Redesigning a minibinder against Seg

The target, Seg: MTLKRRSVSGKKGLVMVWKGVIIEESLEDASLLDSVSLVGYAESFLEEEEGKGVMRFHHFELTDEKKEWFVREAERCLKHGWYIHIGKDDILVVIFKERSFKFSSSEKEKLEEARKYGISVGVIREQMPFEELLKDPFY

The starting binder, 66 residues long: QEERPLTPEEQAFVDYLEEMKREIYANAPSPEEGRIQFRGFVYWELYLKGGELSKSAEREIRRLLQ

Backbone model:
Amino acid sequence: MTLKRRSVSGKKGLVMVWKGVIIEESLEDASLLDSVSLVGYAESFLEEEEGKGVMRFHHFELTDEKKEWFVREAERCLKHGWYIHIGKDDILVVIFKERSFKFSSSEKEKLEEARKYGISVGVIREQMPFEELLKDPFY
Amino acid sequence: QEERPLTPEEQAFVDYLEEMKREIYANAPSPEEGRIQFRGFVYWELYLKGGELSKSAEREIRRLLQ
């Protein structure tokens, strides 16, 4: 197995940016990837009997101006049972197919509500480490 | 060629994936959905883990995916 990962160089400055990860295989409409500023890439893969299995992780950034549009487009573009997150400072937005949640680290009830919803639509609990994503949206 | 045994860390990771396989399949609405969910979970865990796996670890993970 070969795992490729790029370092992401974040800039600290006056322009506040949202950061997130898009799993390419989570999208019904991959054109979403063309709408964001890609700043890193990683993939995981294994040689399998039926060929090469792969999952592709795109690290991206958004400005505040694009954030609301992106949330609506991501809801549309996602497959059922997947999510996309974007984080900025102490705020995380978790986007599922046709629904999204926004919370800070102090809003534990909202965080758990989002996790419960994710479970109800088929997301594995262990794939929703929202507490860690609040600290570092790129991991 | 000879393959090396799993390190303790690799064994713990494989054991974790195997436990998650049982849990995911038990909660899935069908065996096919369980397979899809578990596969996505494995590739996501590999992404989080980073780095390279030994050939022995890769073989064990492929066995779990079958």

The binder's second helix lies across a site that includes Seg M55 and F57. On one side, the Seg loop carrying F45, L46 and acidic E47 to E49 meets helices 2 and 3. On the other, Seg I124, E126 and Q127 meet helices 1 and 2. All structures and binding effects here come from computation, not experiment.

Target residues are marked "Seg"; all others belong to the binder. Each mutant is made from, and compared with, the best design so far.

1. What does Y43Q+W44F+Y47F+Q66R do to the starting design? In helix 2, Y43 lies against Seg F45, L46 and M55, W44 against Seg F57 and P129, and Y47 hydrogen-bonds to Seg H59. Terminal Q66 grazes Seg E49. Prediction: binding is greatly reduced, and the binder has no reliable placement. Altering three central aromatics together probably removes too much of the fit.

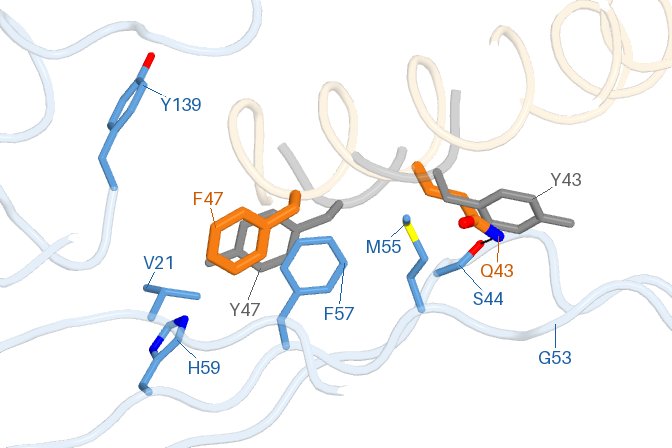
Y43Q and Y47F near Seg M55, F57 and H59, with old side chains gray, new ones orange and target residues blue. The close-ups each come from a single predicted structure, whose polar contacts are dashed; a bond that most other predictions lack is treated as absent in the text.

2. How does G40L+Y47F fare? G40, in helix 2, just reaches Seg M55 and Q127, while Y47 rests on Seg A42 and F57. Prediction: affinity is far lower, with no dependable model of the complex. Phenylalanine lacks the hydroxyl that bonds to Seg H59, and leucine may crowd the interface; either could be responsible.

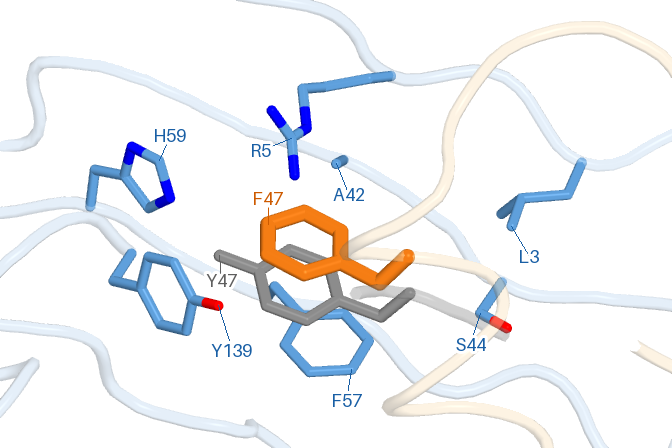
Y47F beside Seg A42, F57 and H59.

3. What follows from Y43T+Y47E? These tyrosines cover Seg M55 and F57, respectively. Prediction: the pair is highly deleterious, and the binding position is uncertain. Small threonine and charged glutamate are probably poor substitutes for rings on this hydrophobic surface.

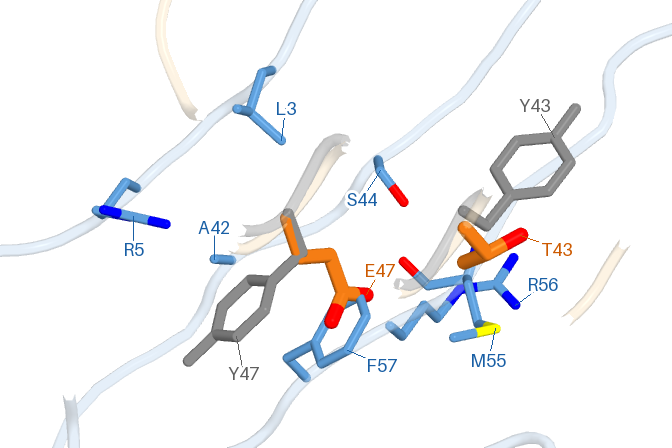
Y43T and Y47E, overlaid on the earlier design's pose, near Seg S44, M55 and F57.

4. What about R39K+E52I? R39, in helix 2, forms a salt bridge with Seg E48; loop residue E52 has no lasting target contact. Prediction: binding is reduced. K39 only brushes Seg G53, and I52 Seg M1. E58 gains a hydrogen bond to the Seg E47 backbone but sits near that residue's like charge. The salt bridge and Y43's hydrogen bond to Seg E48 both disappear, which may account for the decline.

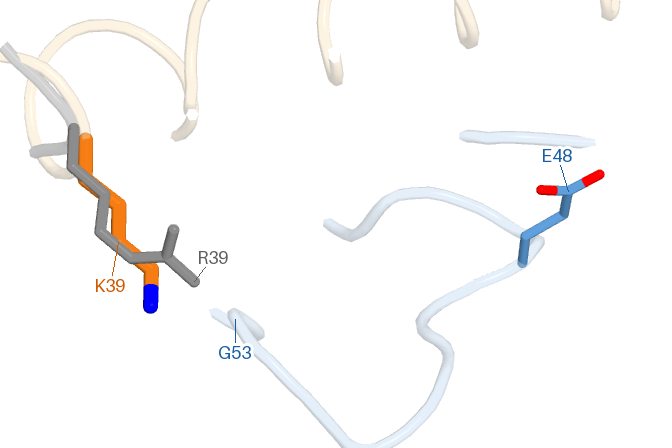
R39K with Seg E48 and G53.

5. How does G40N+E58Q change things? G40 has no side chain to offer Seg M55, and E58, in helix 3, leans on Seg L46. Prediction: the pair improves binding and is carried forward. N40 settles against Seg M55 and W82, while Q58 keeps the old contact and hydrogen-bonds to the Seg E47 backbone. R62 takes over from R39 in bridging to Seg E48. Filling a gap and removing negative charge beside an acidic loop are both plausible contributions.

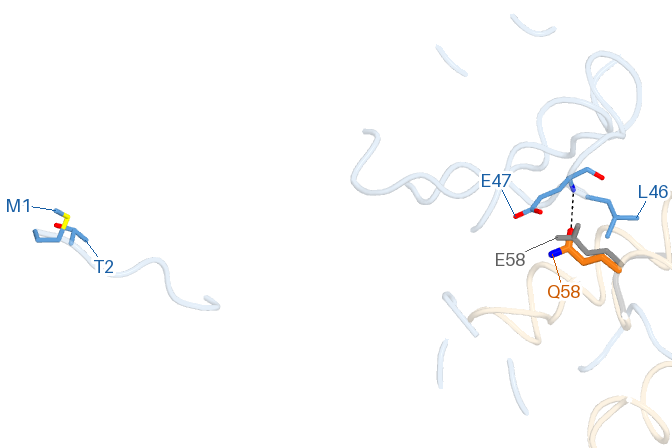
E58Q next to Seg L46 and E47.

6. What happens with Y43N+Y47M? Y43 still lies along Seg F45, L46 and M55, and Y47 spans Seg A42, F57 and H59. Prediction: this mutant severely impairs binding, and no trustworthy arrangement emerges. Asparagine offers little hydrophobic surface and methionine cannot reproduce tyrosine's hydrogen bond, so both may contribute.

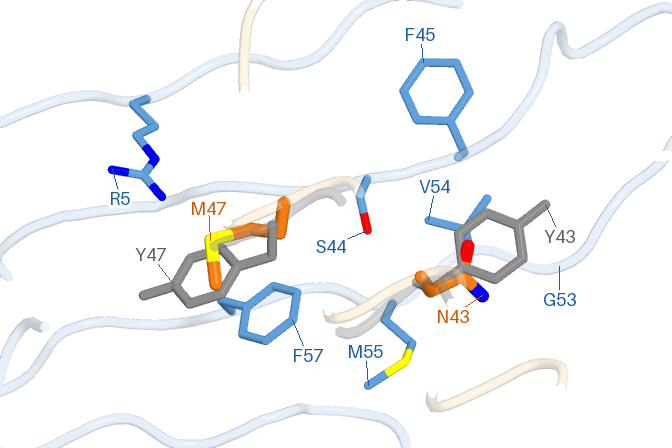
Y43N and Y47M among Seg F45, M55 and F57.

7. Where does W44Y+E45R+L46R+K49R lead? Within helix 2, W44 contacts Seg F57, E126, Q127 and P129, and binder L46 meets Seg L46. E45 and K49 have no regular target partner. Prediction: affinity is much lower. Y44 sits against Seg I23 and Q127, R46 skims Seg S44 to L46, R49 grazes Seg Y139, and R45 stays unengaged. The clustered arginines may repel one another while adding little contact, but no single replacement can be blamed.

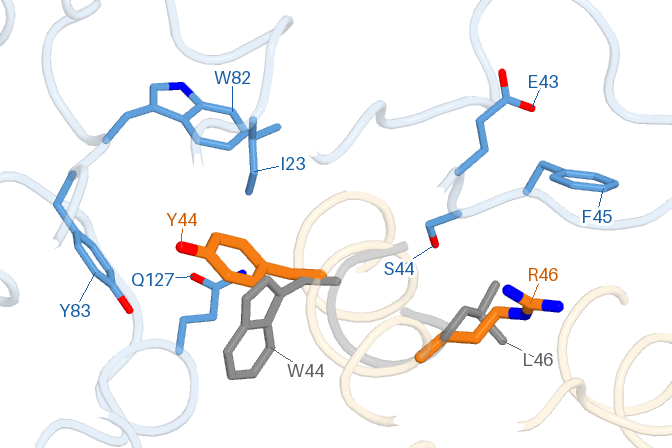
W44Y and L46R with Seg I23, S44, F45 and Q127.

8. What is the effect of N40H+Y47F+L48A+Q58I? N40 touches Seg M55 and W82, Y47 bonds to Seg H59, L48 in helix 2 meets Seg Y139, and Q58 bonds to the Seg E47 backbone. Prediction: the set is very harmful, leaving the binder without a convincing position. Losing hydrogen-bonding groups at 47 and 58 while shortening 48 could weaken several parts of the interface together.

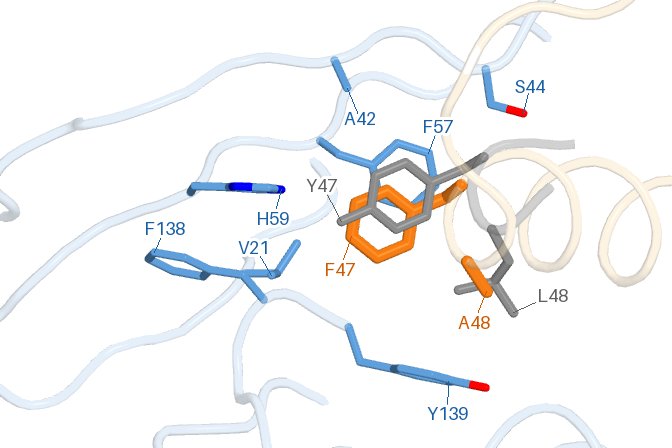
Y47F and L48A near Seg F57, H59 and Y139.

9. How does R39S+Q58K+R62I+L65F compare? R39 now bonds to the Seg K52 backbone. In helix 3, Q58 and R62 bond to the Seg E47 backbone, R62 also pairs with Seg E48, and L65 just reaches Seg L46. Prediction: binding is sharply reduced. I62 and F65 rest against Seg L46, K58 hardly reaches it, and S39 disengages. Hydrophobic contact apparently fails to repay the lost polar bonds to this loop.

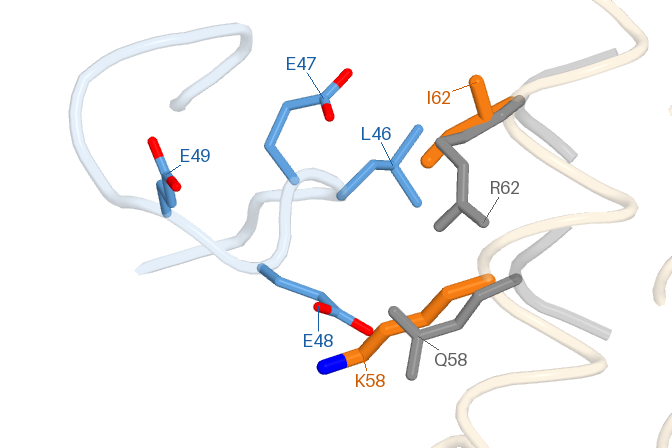
R62I and Q58K beside Seg L46, E47, E48 and E49.

10. What comes of W44Y+E45M? W44 spreads over Seg F57, E126, Q127 and P129, whereas E45 makes no consistent contact. Prediction: the pair is beneficial and joins the best design so far. Y44 lies against Seg Q127, M45 has no steady partner, and Y47 gains a hydrogen bond to the Seg Y139 backbone. The contacts explain little, though removing an acid may suit the nearby Seg E126. Evidently W44Y need not be damaging outside the combination in mutant 7.

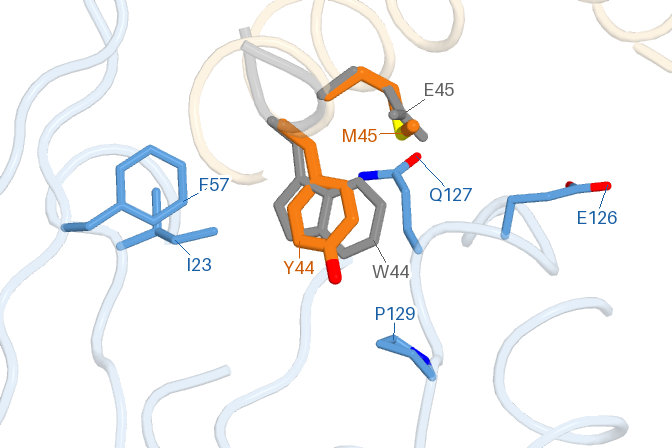
W44Y and E45M with Seg F57, E126, Q127 and P129.

11. Does M20A+Y43L+L48R+R62Q shift the balance? M20, in helix 1, touches Seg E126, Y43 covers Seg F45 and M55, L48 meets Seg Y139, and R62 bonds to Seg E47 and E48. Prediction: binding is essentially unchanged, and the mutant is not kept. L43 preserves tyrosine's contacts, including the backbone hydrogen bond to Seg S44, suggesting that a ring is dispensable here. R48 adds a bond to the Seg Y139 backbone, perhaps offsetting the contact lost by A20 and the polar bonds lost by Q62.

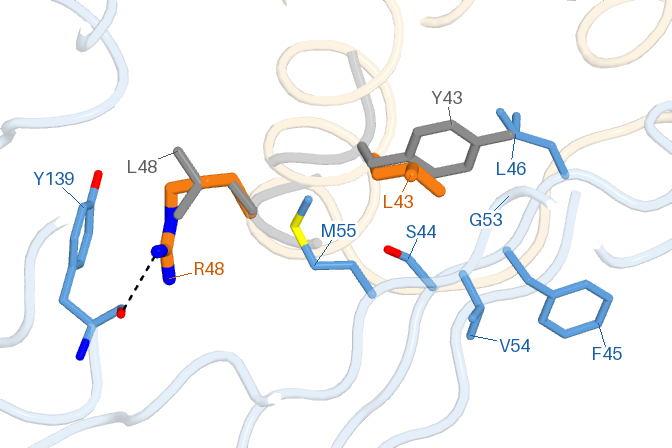
Y43L and L48R near Seg S44, F45, M55 and Y139.

12. What might E3N+E33V+L46K+K49R do? Binder L46 touches Seg L46, while E3 in the opening loop and E33 and K49 in helix 2 lack steady target contacts. Prediction: affinity is higher, and all four replacements are carried forward. Among them only K46 engages the target, lying along Seg F45 and L46 and hydrogen-bonding to the Seg F45 backbone. Elsewhere, Y44 reaches Seg F57 and M45 reaches Seg E126, although R62 loses its salt bridge and Y47 its bond to Seg Y139. Lysine's hydrocarbon stem and polar tip seem well matched to this loop, but the binder's reduced negative charge may also matter.

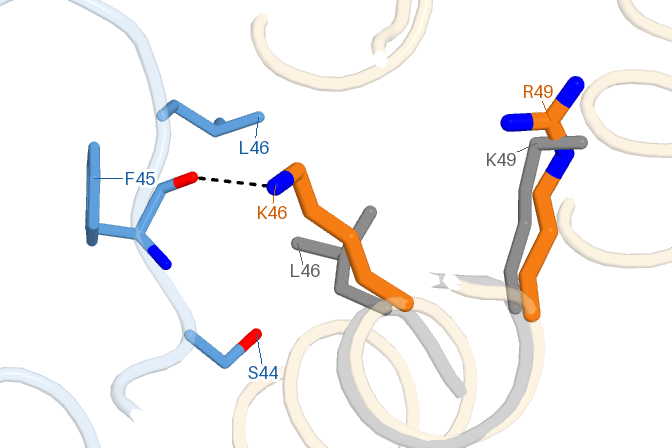
L46K and K49R with Seg S44, F45 and L46.

13. How does binding respond to I24T+L48I+K55H+Q58E? I24, in helix 1, touches Seg I124, and L48 touches Seg Y139. In helix 3, K55 now forms a salt bridge with Seg E47, whose backbone bonds to Q58. Prediction: the combination is harmful. T24 and I48 keep their partners, but H55 scarcely reaches Seg E47, and E58, though still hydrogen-bonded, brings a like charge beside it. Trading attraction for repulsion is the likely cost.

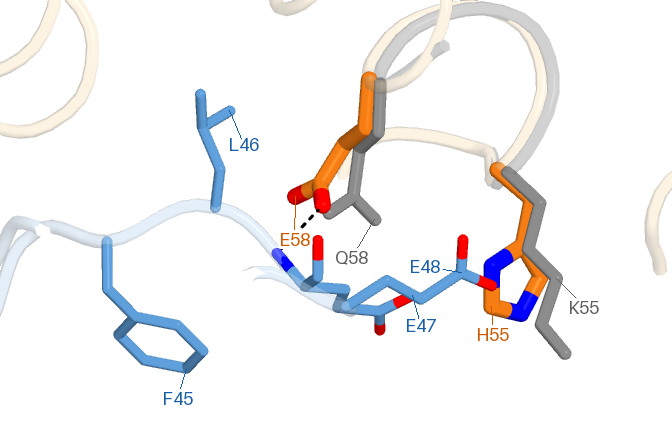
Q58E and K55H beside Seg L46, E47 and E48.

14. What should we expect from I24L+Y47L? I24 sits against Seg I124; Y47 rests on Seg A42 and F57 and bonds to Seg H59. Prediction: the pair strongly impairs binding, and the complex cannot be modelled with confidence. Leucine at 47, lacking both ring and hydroxyl, is the likelier cause, though I24L may share in it.

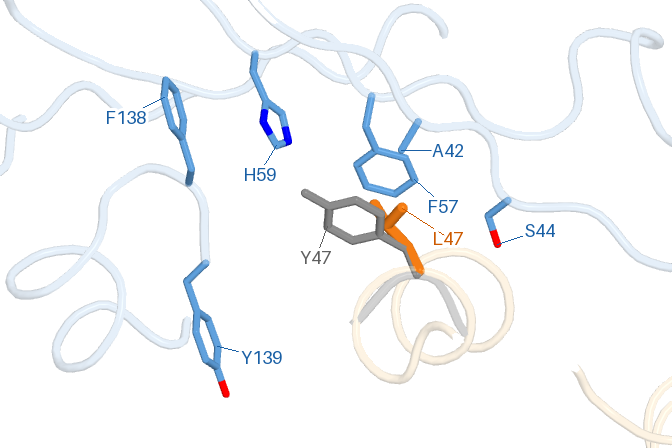
Y47L, superimposed on the earlier design's pose, near Seg A42, F57 and H59.

15. And M45Q+K55R? M45 leans on Seg E126, and K55 lies along Seg E47 while pairing with its charge. Prediction: affinity is lower. R55 forms salt bridges with Seg E47 and E48, but Q45 makes only glancing contact with Seg E126. Looser packing at either position may outweigh the added charge pairing.

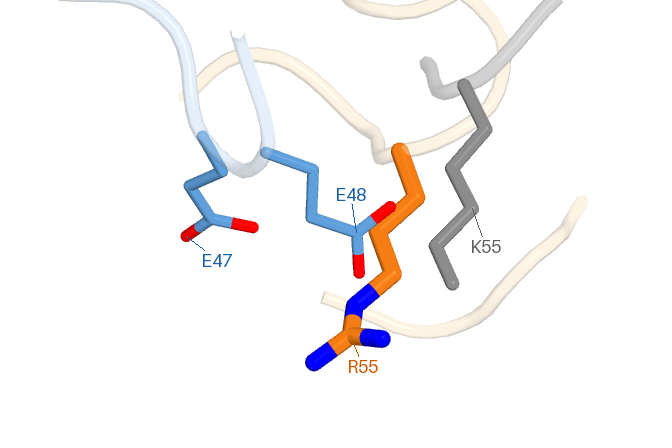
K55R with Seg E47 and E48.

16. What does F41N+Y47W bring? F41, in helix 2, covers Seg I124, E126 and Q127, and Y47 reaches Seg A42, F57 and H59. Prediction: the mutant is strongly deleterious. N41 retains only Seg I124 and W47 only Seg F57. New salt bridges from R39 and R62 to the acidic loop apparently cannot make up for the lost packing and hydrogen bond.

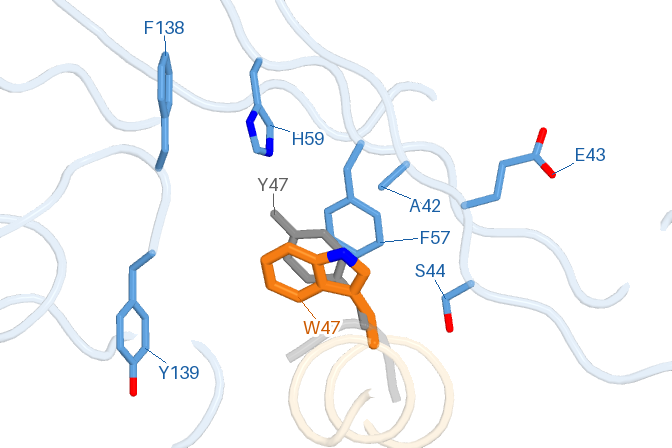
Y47W among Seg A42, F57 and H59.

17. How does Q37R+Y44Q turn out? Q37, in helix 2, bonds to the Seg G122 backbone and touches Seg I124; Y44 contacts Seg F57 and Q127. Prediction: binding is greatly reduced. R37 touches Seg G122 without the hydrogen bond, Q44 shifts to Seg I23 and M55, and neighboring contacts rearrange. The original glutamine and ring may together help seat the helix.

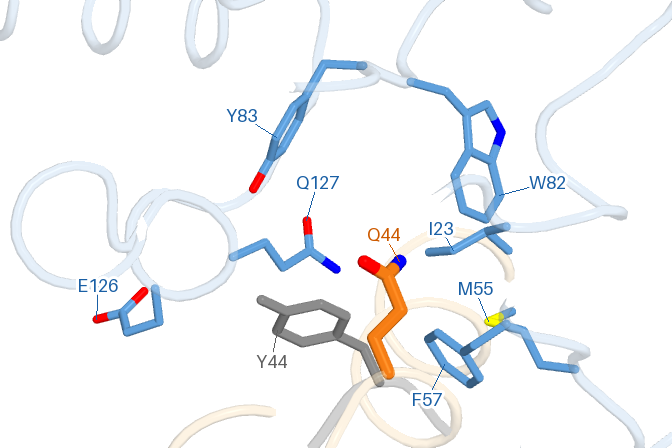
Y44Q near Seg I23, M55, F57 and Q127.

18. What results from F41L+Y43W? F41 spans Seg I124, E126 and Q127, while Y43 lies against Seg S44 to L46, V54 and M55 and now bonds to Seg E49. Prediction: the pair impairs binding. L41 keeps only Seg E126. W43 holds the backbone bond to Seg S44 but loses Seg L46, E49 and V54, and K55 loses its salt bridge. Leucine may be too small at 41, or tryptophan too bulky at 43.

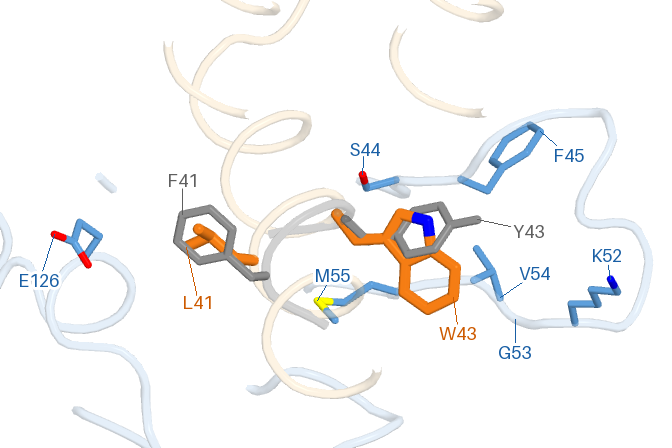
Y43W and F41L with Seg S44, F45, M55 and E126.

The best design overall is mutant 12, whose predicted affinity is far higher than that of the starting binder. It carries E3N+E33V+G40N+W44Y+E45M+L46K+K49R+E58Q.

Its sequence: QENRPLTPEEQAFVDYLEEMKREIYANAPSPEVGRIQFRNFVYYMKYLRGGELSKSAQREIRRLLQ

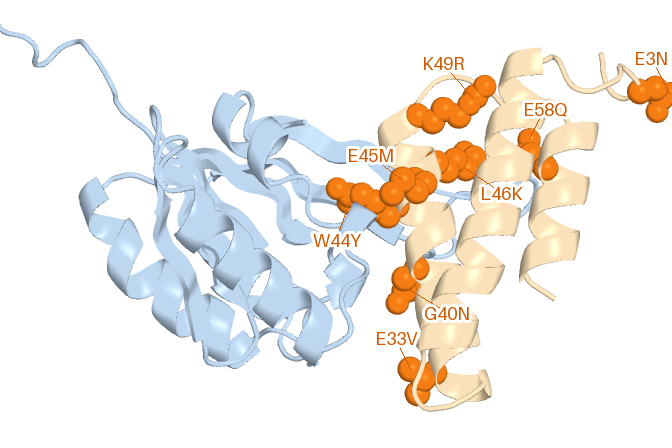
The whole final complex, with Seg pale blue, the binder pale orange and side chains that differ from the start as orange spheres.

What does Seg want from a binder? Because replacements always come in groups, each positional preference is an inference. The predictions favor an interface carried by helix 2, above all with tyrosine at 47, its ring on Seg A42 and F57 and its hydroxyl toward Seg H59. Every mutant that replaces it, even with another aromatic, has much lower predicted affinity. They also favor phenylalanine at 41, tyrosine or leucine at 43, and an aromatic at 44, where tyrosine accompanies methionine at 45.

Around that core, the predictions favor side chains that combine close packing with hydrogen bonds to the target's backbone: Q37 at Seg G122, K46 at Seg F45, and Q58 and R62 at Seg E47. N40 fills space by Seg M55 and W82, and K55 complements the acidic loop. The changes to avoid are small or polar substitutes for the central aromatics, a cluster of arginines at 45, 46 and 49, an acid facing Seg E47, and wholesale loss of polar bonds to that loop. Extra salt bridges do not rescue predicted binding in the mutants that give up close packing.